Redesigning a Minibinder Against LolA

A methionine on one helix of LolA, the outer membrane lipoprotein carrier protein from Bacteroidota, offers a binder both a flexible nonpolar side chain and an accessible backbone. Nearby lie an arginine, an aspartate and a hydrophobic stretch of strand. All structures and outcomes described here come from computed models of the interface, and none is measured.

Target sequence: MNIFYLFIGTYISVAYIYPAENRSLADLTLPESPGHTTAAIHADTSKWTADFLELQKAITTGNKSALKSFIDFPIKNKGNEIWYIADSRLVMEIDPKEIKPFTEADYDKYFSSIFAMDLRKTFEKLDAEEFFRTGKSTGPEIEVVKGSKSKLKAIYDKGRKKITLSLFSTGKDFSAYAIMYEFDIMPDQKIKFRQVYLSE

Starting binder sequence: MSLYEAVKNAENSEDGPELKAEASRYDPALFMYYRSALQTPKGPEAVEKAGEIIKEFAKSNPSLEKLKEAVEKIVDLLEEVMK

A model of the two together, with the target as the first chain:
């Protein structure tokens, strides 16, 4: 537990993506290219970014089945921190490290706790075009219910091939933690959910 | 205010390192209770009341026993609005 307090700022991975994906194809598609169009060159802009749009759609619509395709089970991470997000009562009684790895059955049971309304509403308003262009985007503050506000920030770490979604509660007297959703961009340009954890 | 902040700022902390460690252990789970409650219509009011419980705990001479009592009160309060 104390580790979460020591991680303040350690997950600030500001991967400024040179906006090559948004501009490189346009810059490279000179009219004088013999015999062919910009269509083949635009394949670079459709790599992981197309999969990200499908991820955004799956999460924002609460499509449990579609989102499952982004996950390899069991989910294993060093501290097994997904259990803090999945089952608050359990982790008050049992150290997450002593809980079994998170399985597909656990996903079916805890989907709504992990990918809850605060994430879904904030991710819906995240500007994907800005994110692809700059490697980061901060969405607007969204009122989840009256008196409860949240905000989502997306960061692409080009060097590590990681996407991080940071979900902040921005309401009065409630802002001790962010919920961090981490994804890998695989060699085949598919996005895989890897872990979720609390960070200060 | 977190449970850790409550015990860190207490003028007289009789259980010292053990109290801080226990508060730190509860805080992440309590935060997730807050998150769950804050997705319900009555959750924001309940979280505000939970904050008052923490403030009263902080004004006392915090101890491990009082910490557990505060956590139990807060969990009961939050679970009521989550159902």

The 83-residue binder engages mainly through its second helix. Its R25 hydrogen-bonds to the backbone of that methionine, target M92, while its F31 and M32 rest on target I179 and L198. Binder R35 and E79 form salt bridges with target D118 and R89, respectively. Each round mutates the best binder so far, called the reference.

Round 1 makes D27S/Y33Q, and the result is a better predicted binder. Both sites lie in helix 2. The aspartate only grazes target Y177, whereas serine hydrogen-bonds to it and touches target I3. Glutamine gives up the tyrosine's packing on target R89 but keeps M92 and hydrogen-bonds to S88. The pose shifts, and either mutation could be responsible for the gain. This design becomes the reference.

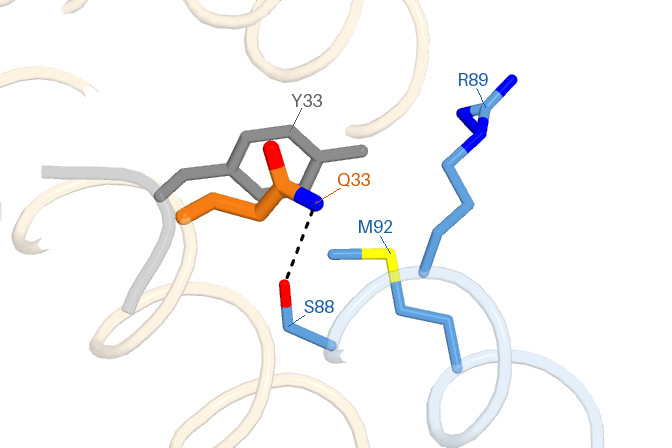
Y33Q beside target S88, R89 and M92, with the old side chain gray, the new one orange and target residues blue. Here and below, any dashes link polar atoms that lie close in one sampled model; only those that persist from model to model count as bonds in the text.

In round 2, S27T/V47A is far inferior by the score. Threonine loses serine's contacts with target Y177 and I3, perhaps because its extra methyl group fits poorly. Position 47, in helix 3, has no stable contact before or after. The binder also shifts, bringing its E48 near the like charge of target D173.

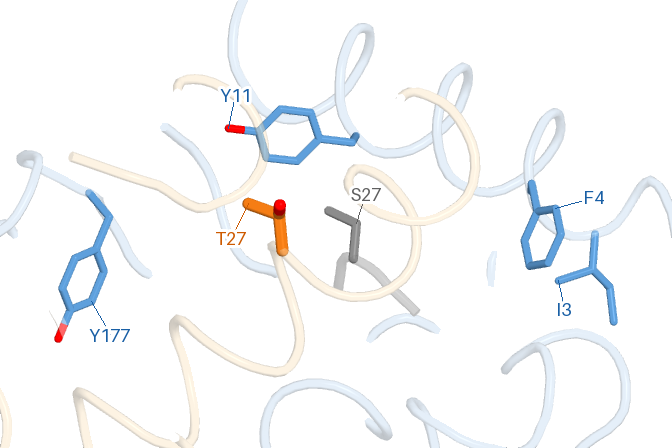
S27T with target I3, F4, Y11 and Y177.

Round 3 tries E5D/Q39E, which is less likely to bind, by the model. Position 5, in helix 1, stays off the target. Q39 hydrogen-bonds to target D118 and the M117 backbone, but glutamate merely brushes V145. Replacing a hydrogen-bond donor with a negative charge beside an aspartate plausibly causes repulsion.

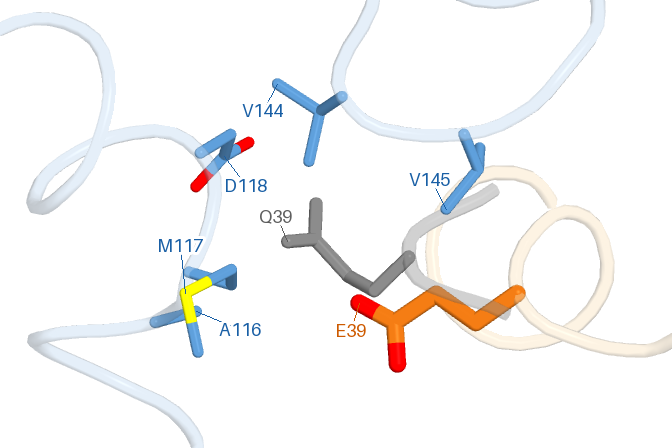
Q39E with target M117, D118 and V145.

With Y4V/P44T, round 4 gives a much poorer predicted binder. The model can no longer place it reliably. In the reference, Y4 hardly reaches the target, while P44, in helix 3, lies against target V145 and G147, making the proline the likelier loss.

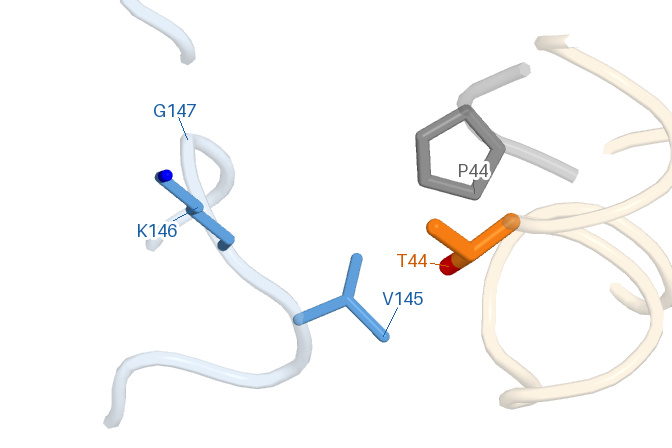
P44T with target V145, K146 and G147.

Round 5 introduces E5D/P44L, and the model finds binding far less likely. Again no dependable pose emerges. Since E5D allows a pose in round 3, suspicion falls on P44L. Proline's compact, rigid ring may suit this spot better than leucine or threonine.

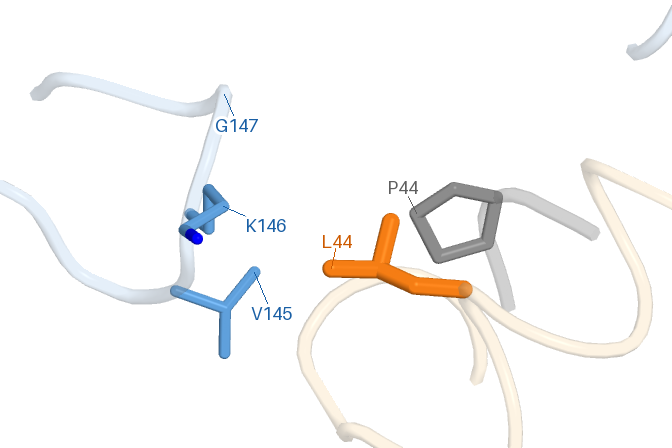
P44L with target V145, K146 and G147.

F31P/Y34I, in round 6, scores far below the reference. Its placement is also uncertain. F31 had covered target Y177, I179 and L198, while Y34 had no lasting contact. Proline removes the aromatic ring and a backbone hydrogen-bond donor, so it probably disturbs both the packing and helix 2.

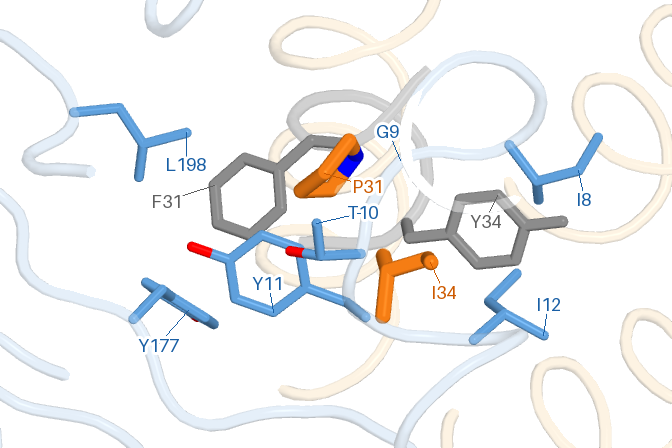
F31P/Y34I with target residues including Y177 and L198.

Round 7 brings A29I/Q33W, which is superior by the score. Alanine touches target S88 and M92; the larger isoleucine spans Y84, V91 and M92. Tryptophan trades glutamine's bond to S88 for one to that residue's backbone, and lies against both R89 and M92. Larger nonpolar surfaces seem to suit this target helix, though the two mutations cannot be separated. The pose also shifts, letting binder S2 and E5 hydrogen-bond to target S175, and S2 to E200. This design is the new reference.

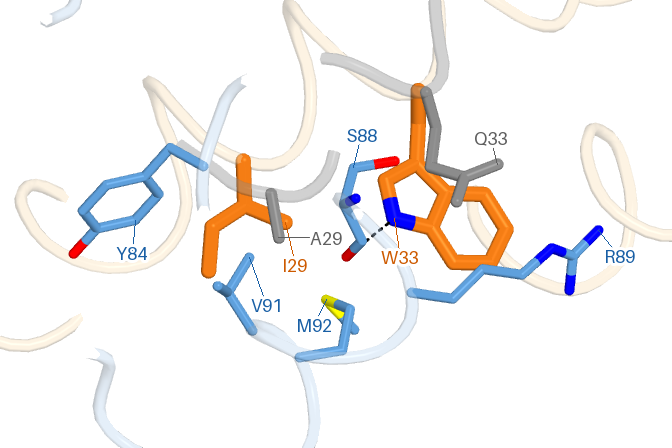
A29I/Q33W with target Y84, S88, R89, V91 and M92.

In round 8, K20R/W33L makes a far poorer predicted binder. Position 20 stays clear of the target. Leucine at 33 still touches target R89 but loses M92 and the bond to the S88 backbone, presumably because it lacks the indole's breadth and NH group.

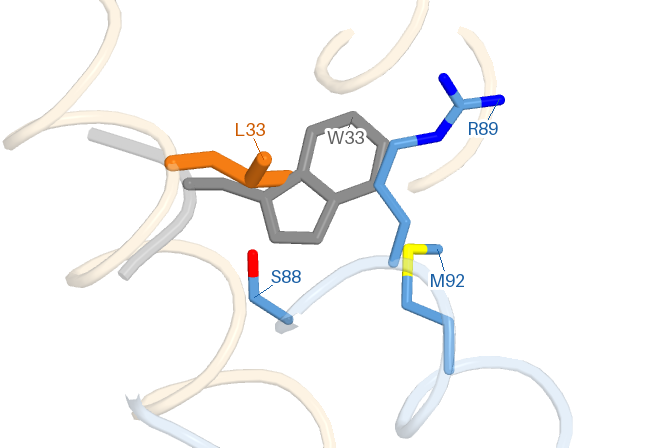
W33L with target S88, R89 and M92.

Round 9 tests I29V/E48L, and the score declines. Valine keeps isoleucine's target partners and adds S88, while leucine at 48 removes a like-charge pairing with target D173. Binder S2 loses its bond to target S175, but the contacts offer no clear explanation.

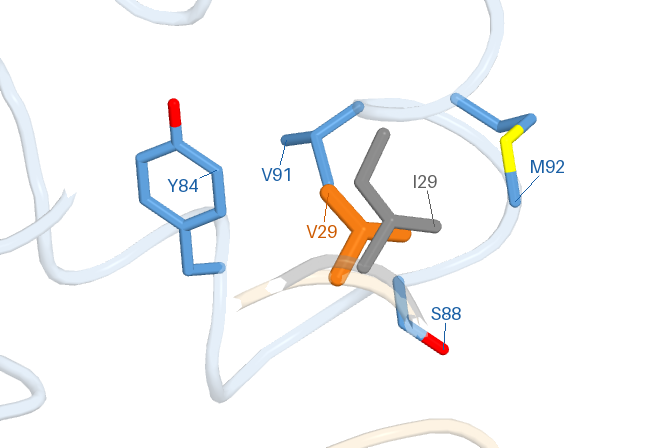
I29V with target Y84, S88, V91 and M92.

For E5P/M82L, in round 10, the model rates binding much less likely. Proline cannot keep E5's hydrogen bond to target S175, and binder S2 loses its bonds to S175 and E200. Position 82, in helix 4, was only skimming target R89, so a disturbed N-terminus is the more plausible cause.

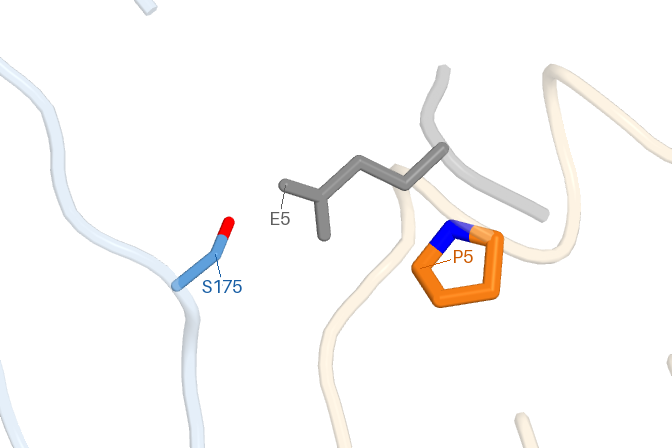
E5P with target S175.

Round 11 combines I29K/F31I and is markedly inferior by the score. Lysine preserves the packing on target Y84, V91 and M92 and bonds to the V91 backbone, but brings charge to a nonpolar patch. Isoleucine at 31 keeps target Y177 and E200 and gains L198, yet loses F174 and S175. Either mutation could be costly.

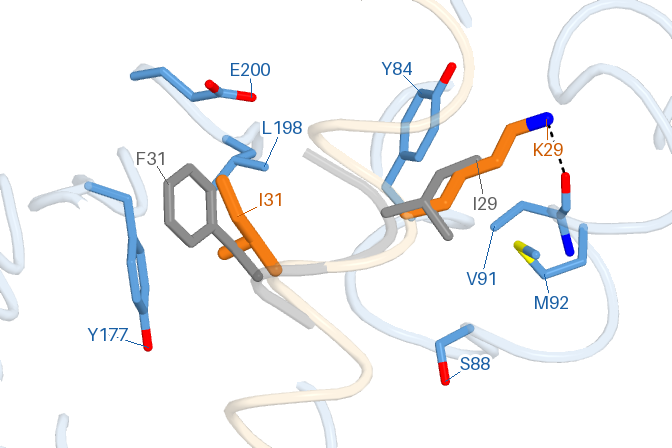
I29K/F31I with target Y84, V91, M92, Y177, L198 and E200.

Round 12 makes F31E/Y34F, a poorer predicted binder. Phenylalanine at 34 touches target F174 as tyrosine does. Glutamate at 31 retains only target Y177, losing F174, S175 and E200. With the proline and isoleucine results, this suggests that position 31 benefits from an aromatic ring.

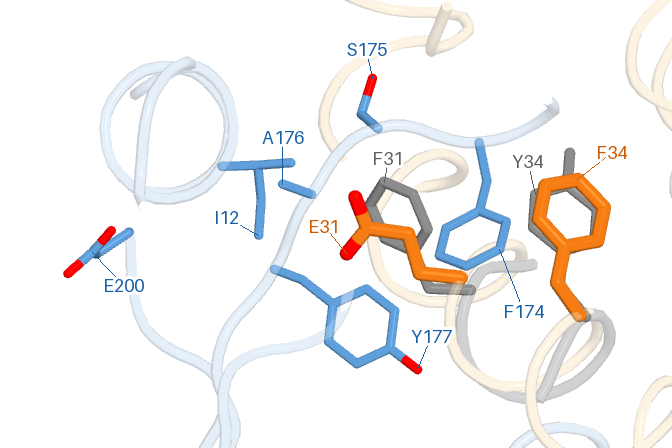
F31E/Y34F with target F174, S175, Y177 and E200.

In round 13, M1F/Y34A is less likely to bind, according to the model. Alanine still touches target F174, but F1 lacks M1's backbone bond to target S175. The pose shifts and binder S2 and E5 also lose their hydrogen bonds, which may account for the decline.

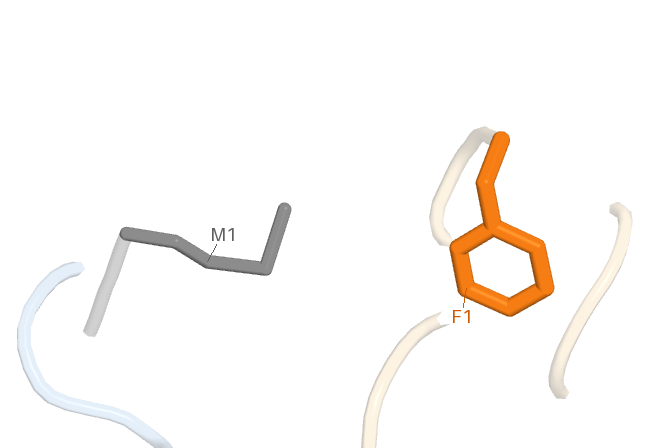
M1F, with the old binder laid onto the new pose and no target residue close enough to draw.

E5D/E79V, in round 14, falls below the reference in score. Aspartate maintains the bond to target S175, whereas valine in helix 4 abandons the salt bridge with target R89. The missing charge pair is the likelier cause.

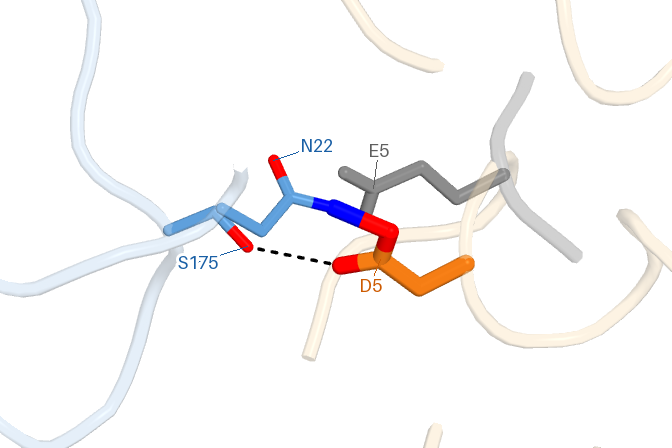
E5D with target N22 and S175.

Round 15 tries Y26F/P44N and yields a poorer predicted binder. Position 26 keeps its contact with target M92. Where proline rests on target K146, asparagine bonds to that residue's backbone and touches G147. However, the binder shifts and its S2 and E5 lose their bonds, possibly outweighing the new one.

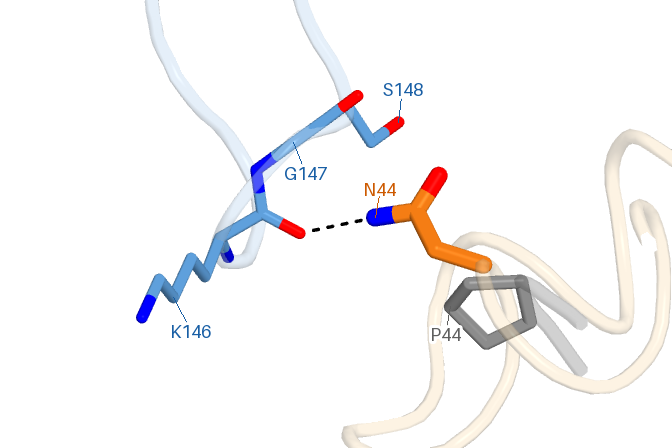
P44N with target K146, G147 and S148.

With W33L/E48Q, round 16 lowers the modelled likelihood of binding. Glutamine removes the like charge beside target D173, but leucine only grazes S88 and R89 and again loses M92. Two declines sharing W33L strengthen the case for tryptophan.

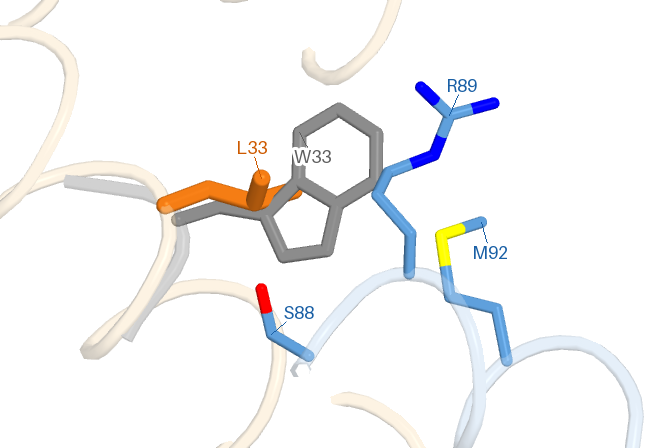
W33L with target S88, R89 and M92.

Round 17 introduces R25K/Q39N, which scores far worse. Position 39 is now peripheral, brushing target V145 with either side chain. Lysine loses arginine's hydrogen bond to the target M92 backbone, suggesting that guanidinium reach and geometry matter beyond positive charge.

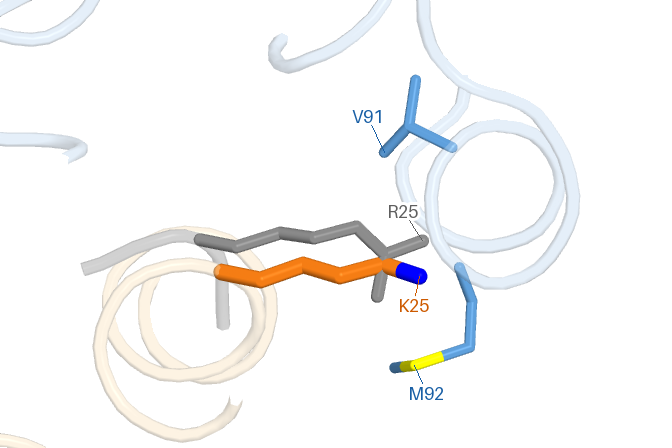
R25K with target V91 and M92.

In round 18, Y34E/E79A is inferior by the score. Glutamate at 34 still touches target F174, but alanine forfeits the salt bridge with target R89, echoing round 14. The pose also shifts, breaking the bonds from binder S2 and E5, so the cause remains uncertain.

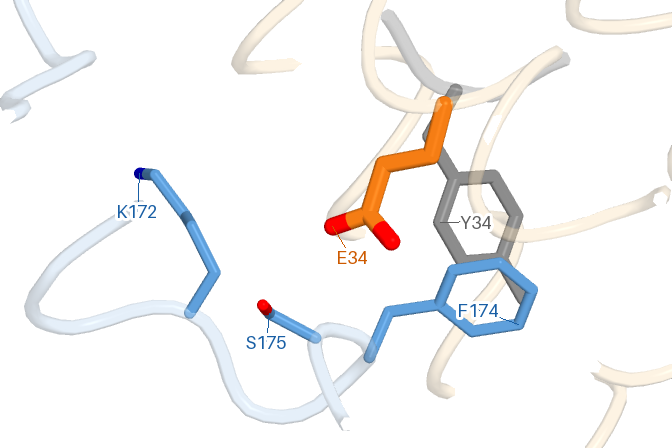
Y34E with target K172, F174 and S175.

The best design overall is that of round 7, which carries D27S/A29I/Y33W relative to the start. It is a far better predicted binder than the starting design, and its modelled interface is confident.

Final binder sequence: MSLYEAVKNAENSEDGPELKAEASRYSPILFMWYRSALQTPKGPEAVEKAGEIIKEFAKSNPSLEKLKEAVEKIVDLLEEVMK

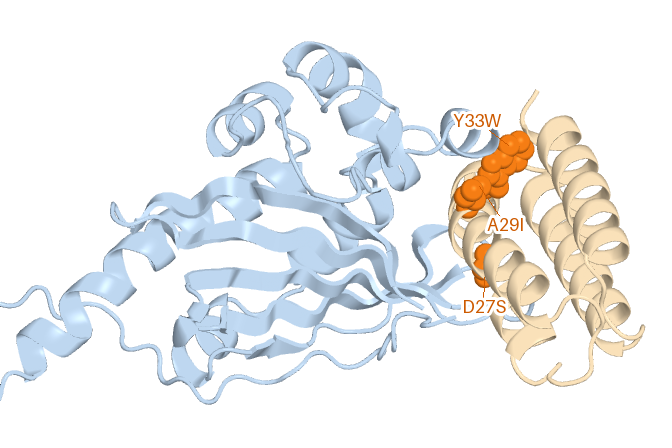
The final complex, with the target pale blue, the binder pale orange and side chains that differ from the start as orange spheres.

Against this target, the predictions favor bulky nonpolar cover of the helix bearing Y84, V91 and M92, supplied by binder I29 and W33, with W33 and R25 hydrogen-bonding to its backbone. They favor an aromatic ring at binder position 31 against target F174 and Y177, a serine at 27, a proline at 44 and an acid at 79 facing target R89. Binder M32 on the hydrophobic strands and R35 beside target D118 also carry the interface, though neither is varied. The N-terminal bonds to target S175 and E200 appear worth preserving. The models disfavor proline at 5 or 31, leucine at 33, lysine at 25 and an acid near target D118. Because every round pairs two mutations, each of these preferences remains an inference.